The starting design was a 118-residue nanobody directed against a response regulator from a Bacteroidota bacterium, possibly one domain of that protein. It lay across a largely helical face, using all three CDRs and part of its framework.

Target: MKIMIVDDNAGMREMIRDIACRTSDEVVECSDGGTAVTEFGRFRPDTVLMDIEMKGMDGFTAAGHITNIDPAARIIFVTSHNTSAFRTKAKLLHVTGFVCKDRLSDLLTLLERTPSSTPSSEEERS

Starting design: QVQLQESGGGLVQAGGSLRLSCAASGSISSNDIMGWYRQAPGKEREFVAAILSGGVTVYADSVKGRFTISRDNAKNTVYLQMNSLKPEDTAVYYCAVFDLSKYYKRYWGQGTQVTVSS

Predicted structure:
């Protein structure tokens, strides 16, 4: 999977990468919304993990620009603030998901990267 | 404001087992992420395992099925059970706490040496 991680905090970008990304993923990191918009056109990620509160261009504005470039873009907000106002604005942008930084395990579900296996790990036939 | 002390490292034969412990002191929340990283000589530090809020565990691909992370919230201690050890697992192992407060600081222990002989 091609994943873009956008957050102005380097430690947070590293944590997201450690938890949510596989070795087989191609990952690009951006520290601001403006760079994310520019890199989106060049990189064409399958999923954008986007912080909302950033200096300069915020995540809502960046998501709007990315959606104009590609209306099918998959954007998941990853934010420290879970307010009803933020969730309402995310819904209006029709983003793929909204994850709080204090519950990063929700990101695993949205990326279909469950932490435990089920009986479906049986050997395939044919 | 967080201090981390690792223990349980040592020398072990390939195929053997070790259990690492990391006692944390200071301001720690049950919502903070605790984990293990390792650094082999001449290589960059790499992620090994983490335990998230609610007990959700994540492992690097290289250790899945061999290593198990667990946490005792009452003791503020995280453990790493390492089974089926390989020479490639030889490294200094670092405990880490990722503080989910403002600025998302990560705190590191001093490390414990694990050496796996072939």
């Amino acid at each position: 999977m091609k994943i873009m991680i956008v957050d102005d905090n380097a430690g947070m970008r590293e944590m997201i990468r450690d938890i949510a990304c596989r070795t087989s993923d191609e990952v690009v990191e951006c520290s601001d919304g403006g760079t994310a918009v520019t890199e989106f056109g060049r990189f064409r990620p399958d999923t954008v993990l986007m912080d909302i509160e950033m200096k300069g261009m915020d995540g809502f504005t960046a998501a709007g620009h990315i959606t104009n470039i590609d209306p099918a873009a998959r954007i998941i907000f990853v934010t420290s603030h879970n307010t009803s106002a933020f969730r309402t604005k995310a819904k209006l942008l029709h983003v793929t998901g909204f994850v709080c930084k204090d519950r990063l395990s929700d990101l695993l579900t949205l990326l279909e990267r469950t932490p435990s296996s089920t009986p479906s790990s049986e050997e395939e036939r044919s | 404001q967080v201090q981390l002390q690792e223990s349980g490292g040592g020398l072990v034969q390939a195929g053997g087992s070790l259990r690492l412990s990391c006692a944390a002191s200071g301001s720690i929340s049950s919502n903070d992420i605790m984990g293990w990283y390792r650094q082999a000589p001449g290589k960059e530090r790499e992620f090994v395992a983490a335990i998230l809020s609610g007990g959700v565990t994540v492992y690097a691909d290289s250790v899945k099925g061999r290593f198990t992370i667990s946490r005792d919230n009452a003791k503020n201690t995280v453990y790493l059970q390492m089974n089926s050890l390989k020479p490639e697992d030889t490294a200094v192992y670092y405990c880490a706490v990722f503080d989910l407060s403002k600025y998302y600081k990560r705190y590191w222990g001093q490390g414990t040496q694990v050496t796996v002989s072939s």

Residues are numbered sequentially along each chain, without an antibody numbering scheme. Binder I33 and F98 rested on the target helix carrying M15, while framework Y37 and F47 met target D18. CDR2 covered target I19, L104 and S105, and CDR3 reached target N9, K101 and D102. All structures here were computed, and every gain, loss or tie is an estimate rather than a measurement. Each candidate carried one binder substitution and was compared with the reference, the best design up to that point.

The first candidate carried L52P, at a CDR2 leucine that lay against target I19, L104 and S105. The target was predicted to be held far more weakly, and no reliable pose emerged. Proline probably both removed hydrophobic contact and distorted the backbone.

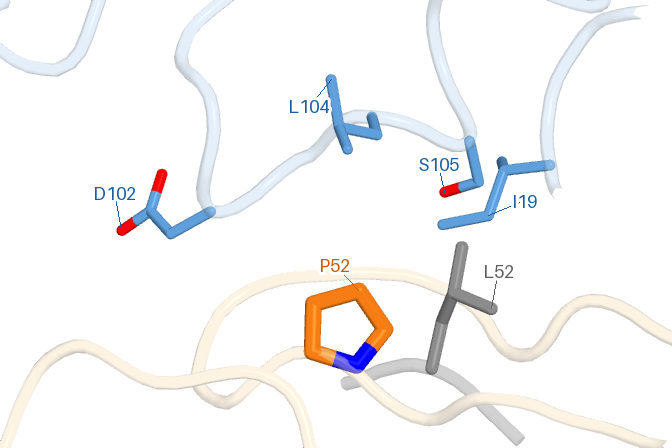
L52P near target I19, L104 and S105, with the old side chain gray, the new one orange and target residues blue. The close-ups each come from a single predicted structure, whose polar contacts are dashed; some don't hold up in repeat predictions, and the text doesn't count them.

L100T replaced a CDR3 leucine that touched target D102. This variant was expected to bind more tightly, and it became the reference. Threonine kept the contact, and a smaller, more polar group may suit an acidic neighbor better. The gain came even though binder K64 now lay near the like-charged target R22.

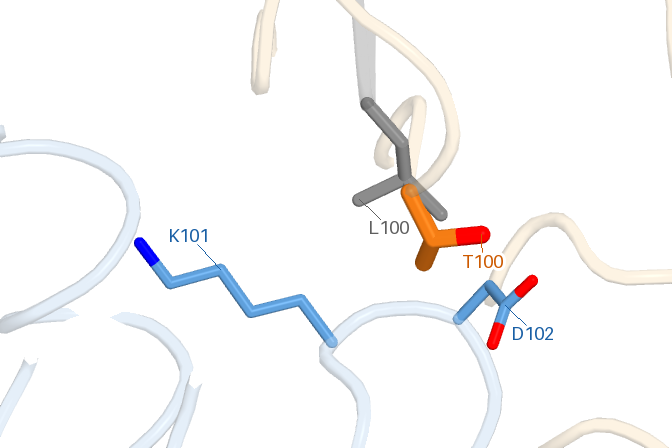
L100T with target K101 and D102.

L52V shortened the leucine lying on target I19, L104 and S105. It made the modelled binder less sticky toward the target. Valine still met I19 and S105 but missed L104, suggesting that this hydrophobic patch needed leucine's reach.

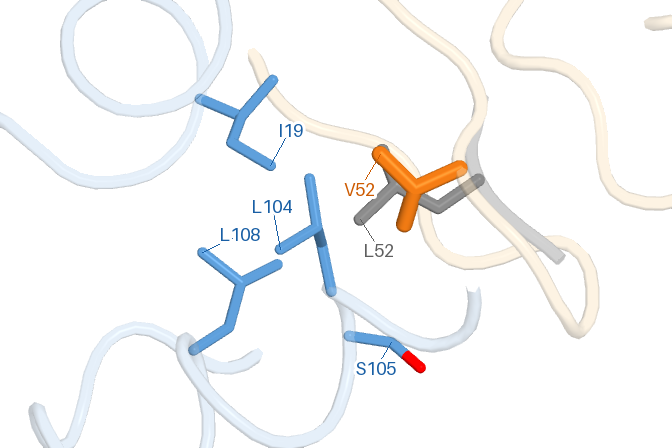
L52V with target I19, L104, S105 and L108.

F98N altered the CDR3 phenylalanine that covered target G11, M12 and M15. Predicted recognition of the target was poorer. Asparagine touched only M15 and the pose shifted, with binder Y104 leaving target K101 and meeting G11. A small amide was probably an inadequate cover for this nonpolar surface.

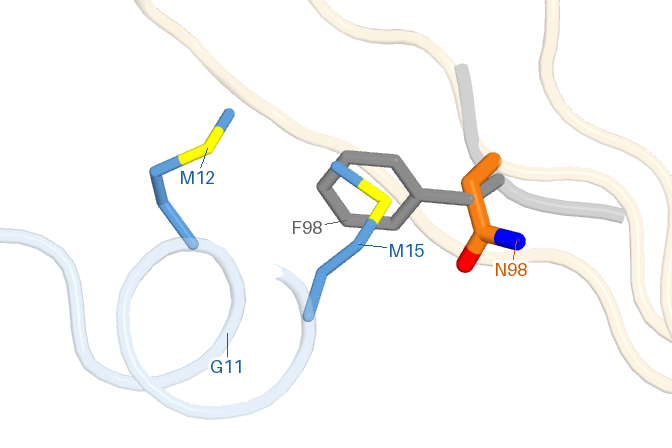
F98N with target G11, M12 and M15.

T100A trimmed the threonine touching target D102. With it, the target was predicted to be held about as tightly, and threonine was kept. Alanine made no lasting contact, and in a shifted pose binder Y37 and R106 left target D18 while binder F47 and A50 met target M15. These changes may have offset each other, and the threonine's contact appeared dispensable.

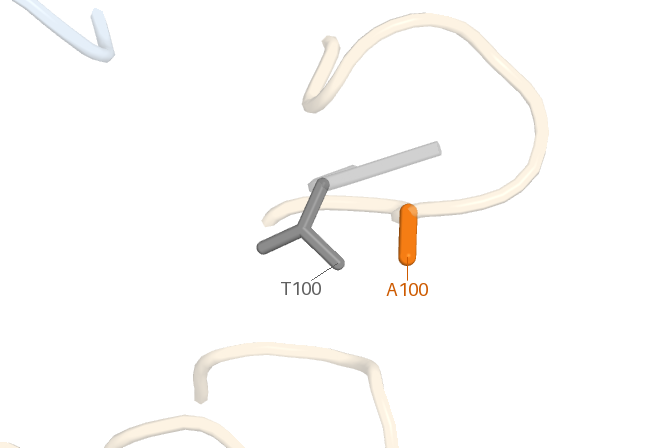
T100A, with the old binder laid onto the new pose and no target residue close enough to draw.

G55Y added a large side chain at a CDR2 glycine that had no consistent contact with the target. The variant was expected to bind about as tightly as the reference and was not retained. Tyrosine found no stable partner either, so the added bulk apparently contributed little.

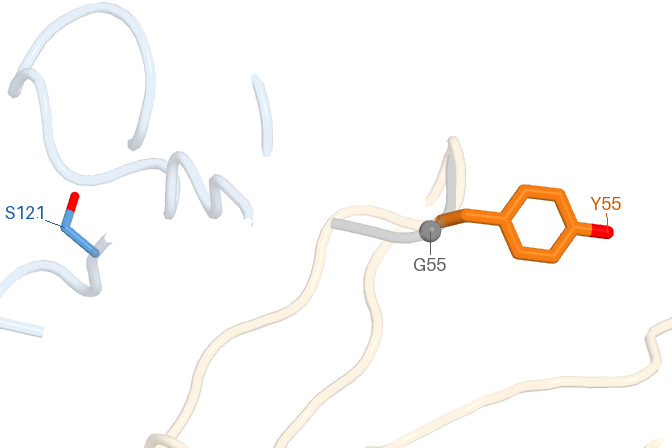
G55Y with target S121.

Y104N replaced a CDR3 tyrosine that lay against target N9, M12 and K101. The binder became less sticky in the prediction. Of those partners, asparagine kept only M12, and although binder T100 picked up K101, this apparently did not make up for the ring.

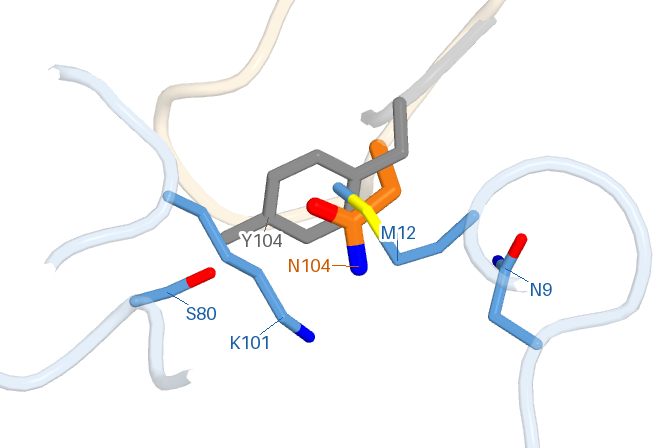
Y104N with target N9, M12, S80 and K101.

F98L put an aliphatic side chain in place of the ring over target G11, M12 and M15. Computed recognition was much poorer. Leucine reached only M15, the pose moved, and binder R106 traded its salt bridge with target D18 for contacts with G11 and E14. Hydrophobic character alone seemed insufficient here.

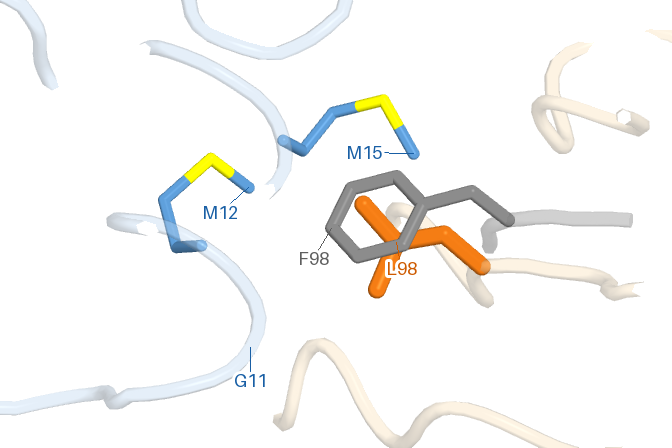
F98L with target G11, M12 and M15.

Y104S placed a small hydroxyl side chain where tyrosine met target N9, M12 and K101. The prediction was that the target would be held more weakly. Serine touched N9 and M12, and its backbone hydrogen-bonded to N9, but K101 was out of reach. Both small replacements lost that lysine, suggesting that the tyrosine's span mattered.

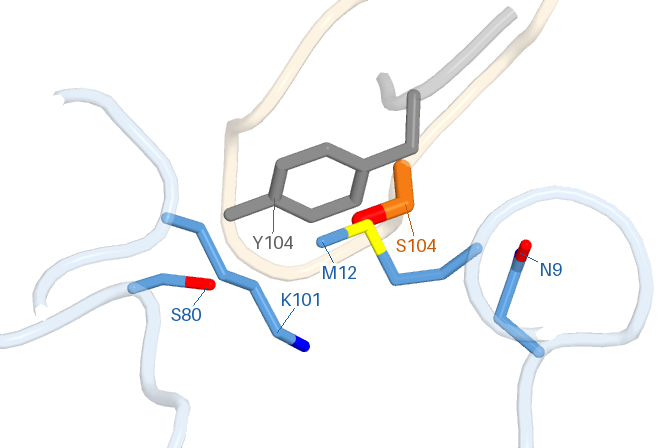
Y104S with target N9, M12, S80 and K101.

F98M offered a long, flexible side chain in place of the phenylalanine on target G11, M12 and M15. This variant was expected to bind far more weakly. Methionine also retained only M15. Because glycine has no side chain, G11 probably left a flat stretch of helix that a ring covered best.

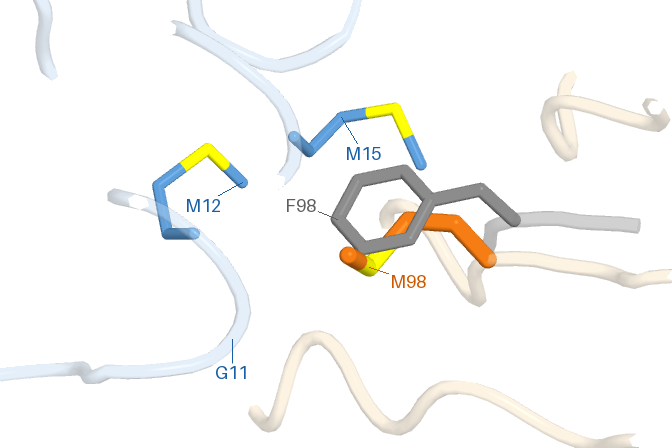
F98M with target G11, M12 and M15.

S53D introduced a negative charge at a CDR2 serine that only grazed target D102, R103 and S105. It made the modelled binder stickier and was carried forward with L100T. Aspartate lay against R103 and S105 and formed hydrogen bonds to the backbone of L104 and S105 and to the S105 side chain. These residues begin a helix, whose exposed amide groups probably suited a carboxylate. Binder K64 also no longer sat near target R22.

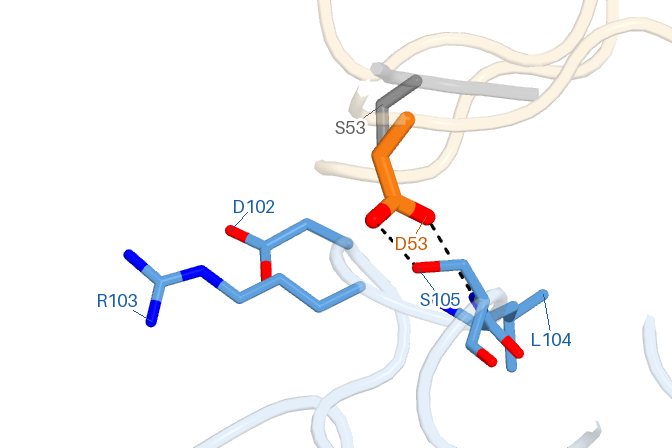
S53D with target D102, R103, L104 and S105.

F98L was then applied to this new reference, in which the phenylalanine still covered target G11, M12 and M15. Predicted recognition was much poorer. Leucine held only M15 and no other contacts changed, which pointed to the loss of the ring's own packing as the cause.

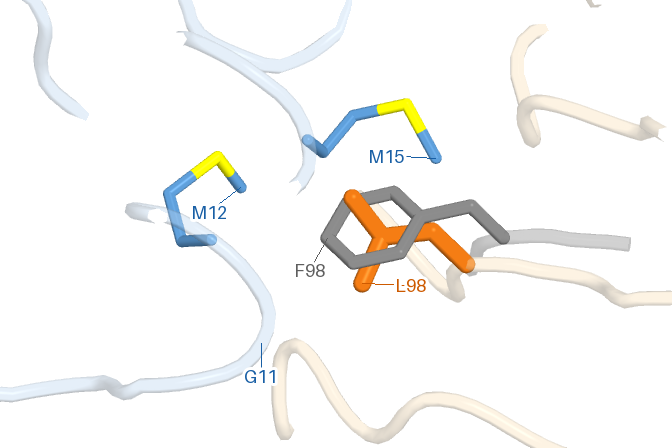
F98L with target G11, M12 and M15.

R106F replaced a CDR3 arginine that, in the reference, formed a salt bridge with target D18. The target was predicted to be held more tightly, and this candidate became the reference. Phenylalanine settled against target G11, E14 and M15, while binder Y104 gained a backbone hydrogen bond to target N9 and lost contact with M12. Covering more of the helix probably outweighed an ion pair that had switched between E14 and D18 across candidates.

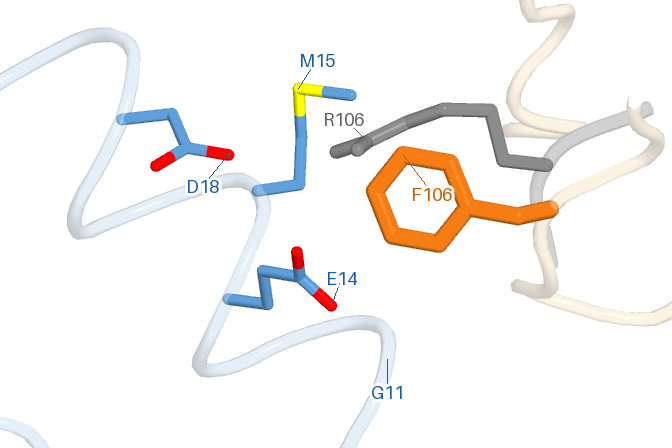
R106F with target G11, E14, M15 and D18.

F98L was next combined with R106F, again removing the ring that lay on target G11, M12 and M15. The variant was expected to bind far more weakly than the reference. Leucine touched both methionines this time but still missed G11, and binder F106 lost target E14. The neighboring ring evidently could not stand in for F98.

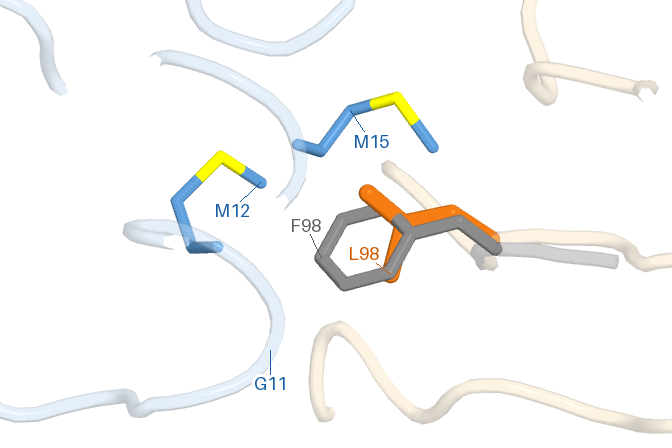
F98L with target G11, M12 and M15.

D53H exchanged the aspartate that touched target R103 and hydrogen-bonded to L104 and S105. It left the modelled binder less sticky and was not adopted. Histidine contacted and hydrogen-bonded to R103 but lost the bonds at the helix start, and a new contact between binder Y59 and target S116 did not compensate. The bulkier, largely neutral ring was probably a poorer cap for the helix.

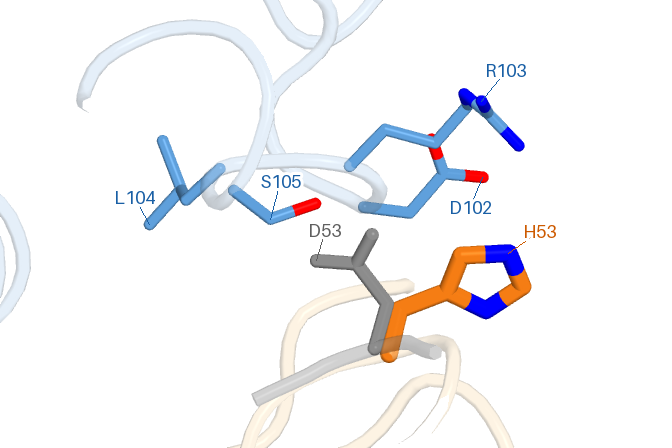
D53H with target D102, R103, L104 and S105.

The best design overall combined S53D, L100T and R106F. It was predicted to bind far better than the starting design, and its interface was modelled with confidence.

Final design: QVQLQESGGGLVQAGGSLRLSCAASGSISSNDIMGWYRQAPGKEREFVAAILDGGVTVYADSVKGRFTISRDNAKNTVYLQMNSLKPEDTAVYYCAVFDTSKYYKFYWGQGTQVTVSS

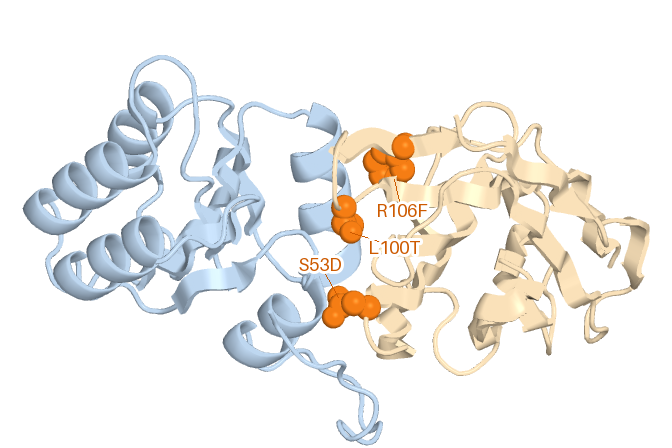
The final complex, with the target pale blue, the binder pale orange and the substituted side chains as orange spheres.

The predictions favored aromatic cover for the target helix bearing G11, M12, E14 and M15. Binder F98 was central, since asparagine, leucine and methionine all fell short there, and phenylalanine outperformed arginine at binder position 106. In CDR2, they favored leucine at 52 against target I19 and L104, and aspartate at 53 to accept hydrogen bonds from L104 and S105. In CDR3, they favored tyrosine at 104 to reach target K101, and a small residue such as threonine at 100, beside target D102. Binder Y37 and F47 on target D18, and D61 on target T23, remained in the final interface but were never varied.

The computed results argued against removing the ring at 98, placing small polar residues at 104, using proline or valine at 52, or putting histidine at 53. A tyrosine at 55, which found no partner on the target, brought no predicted benefit.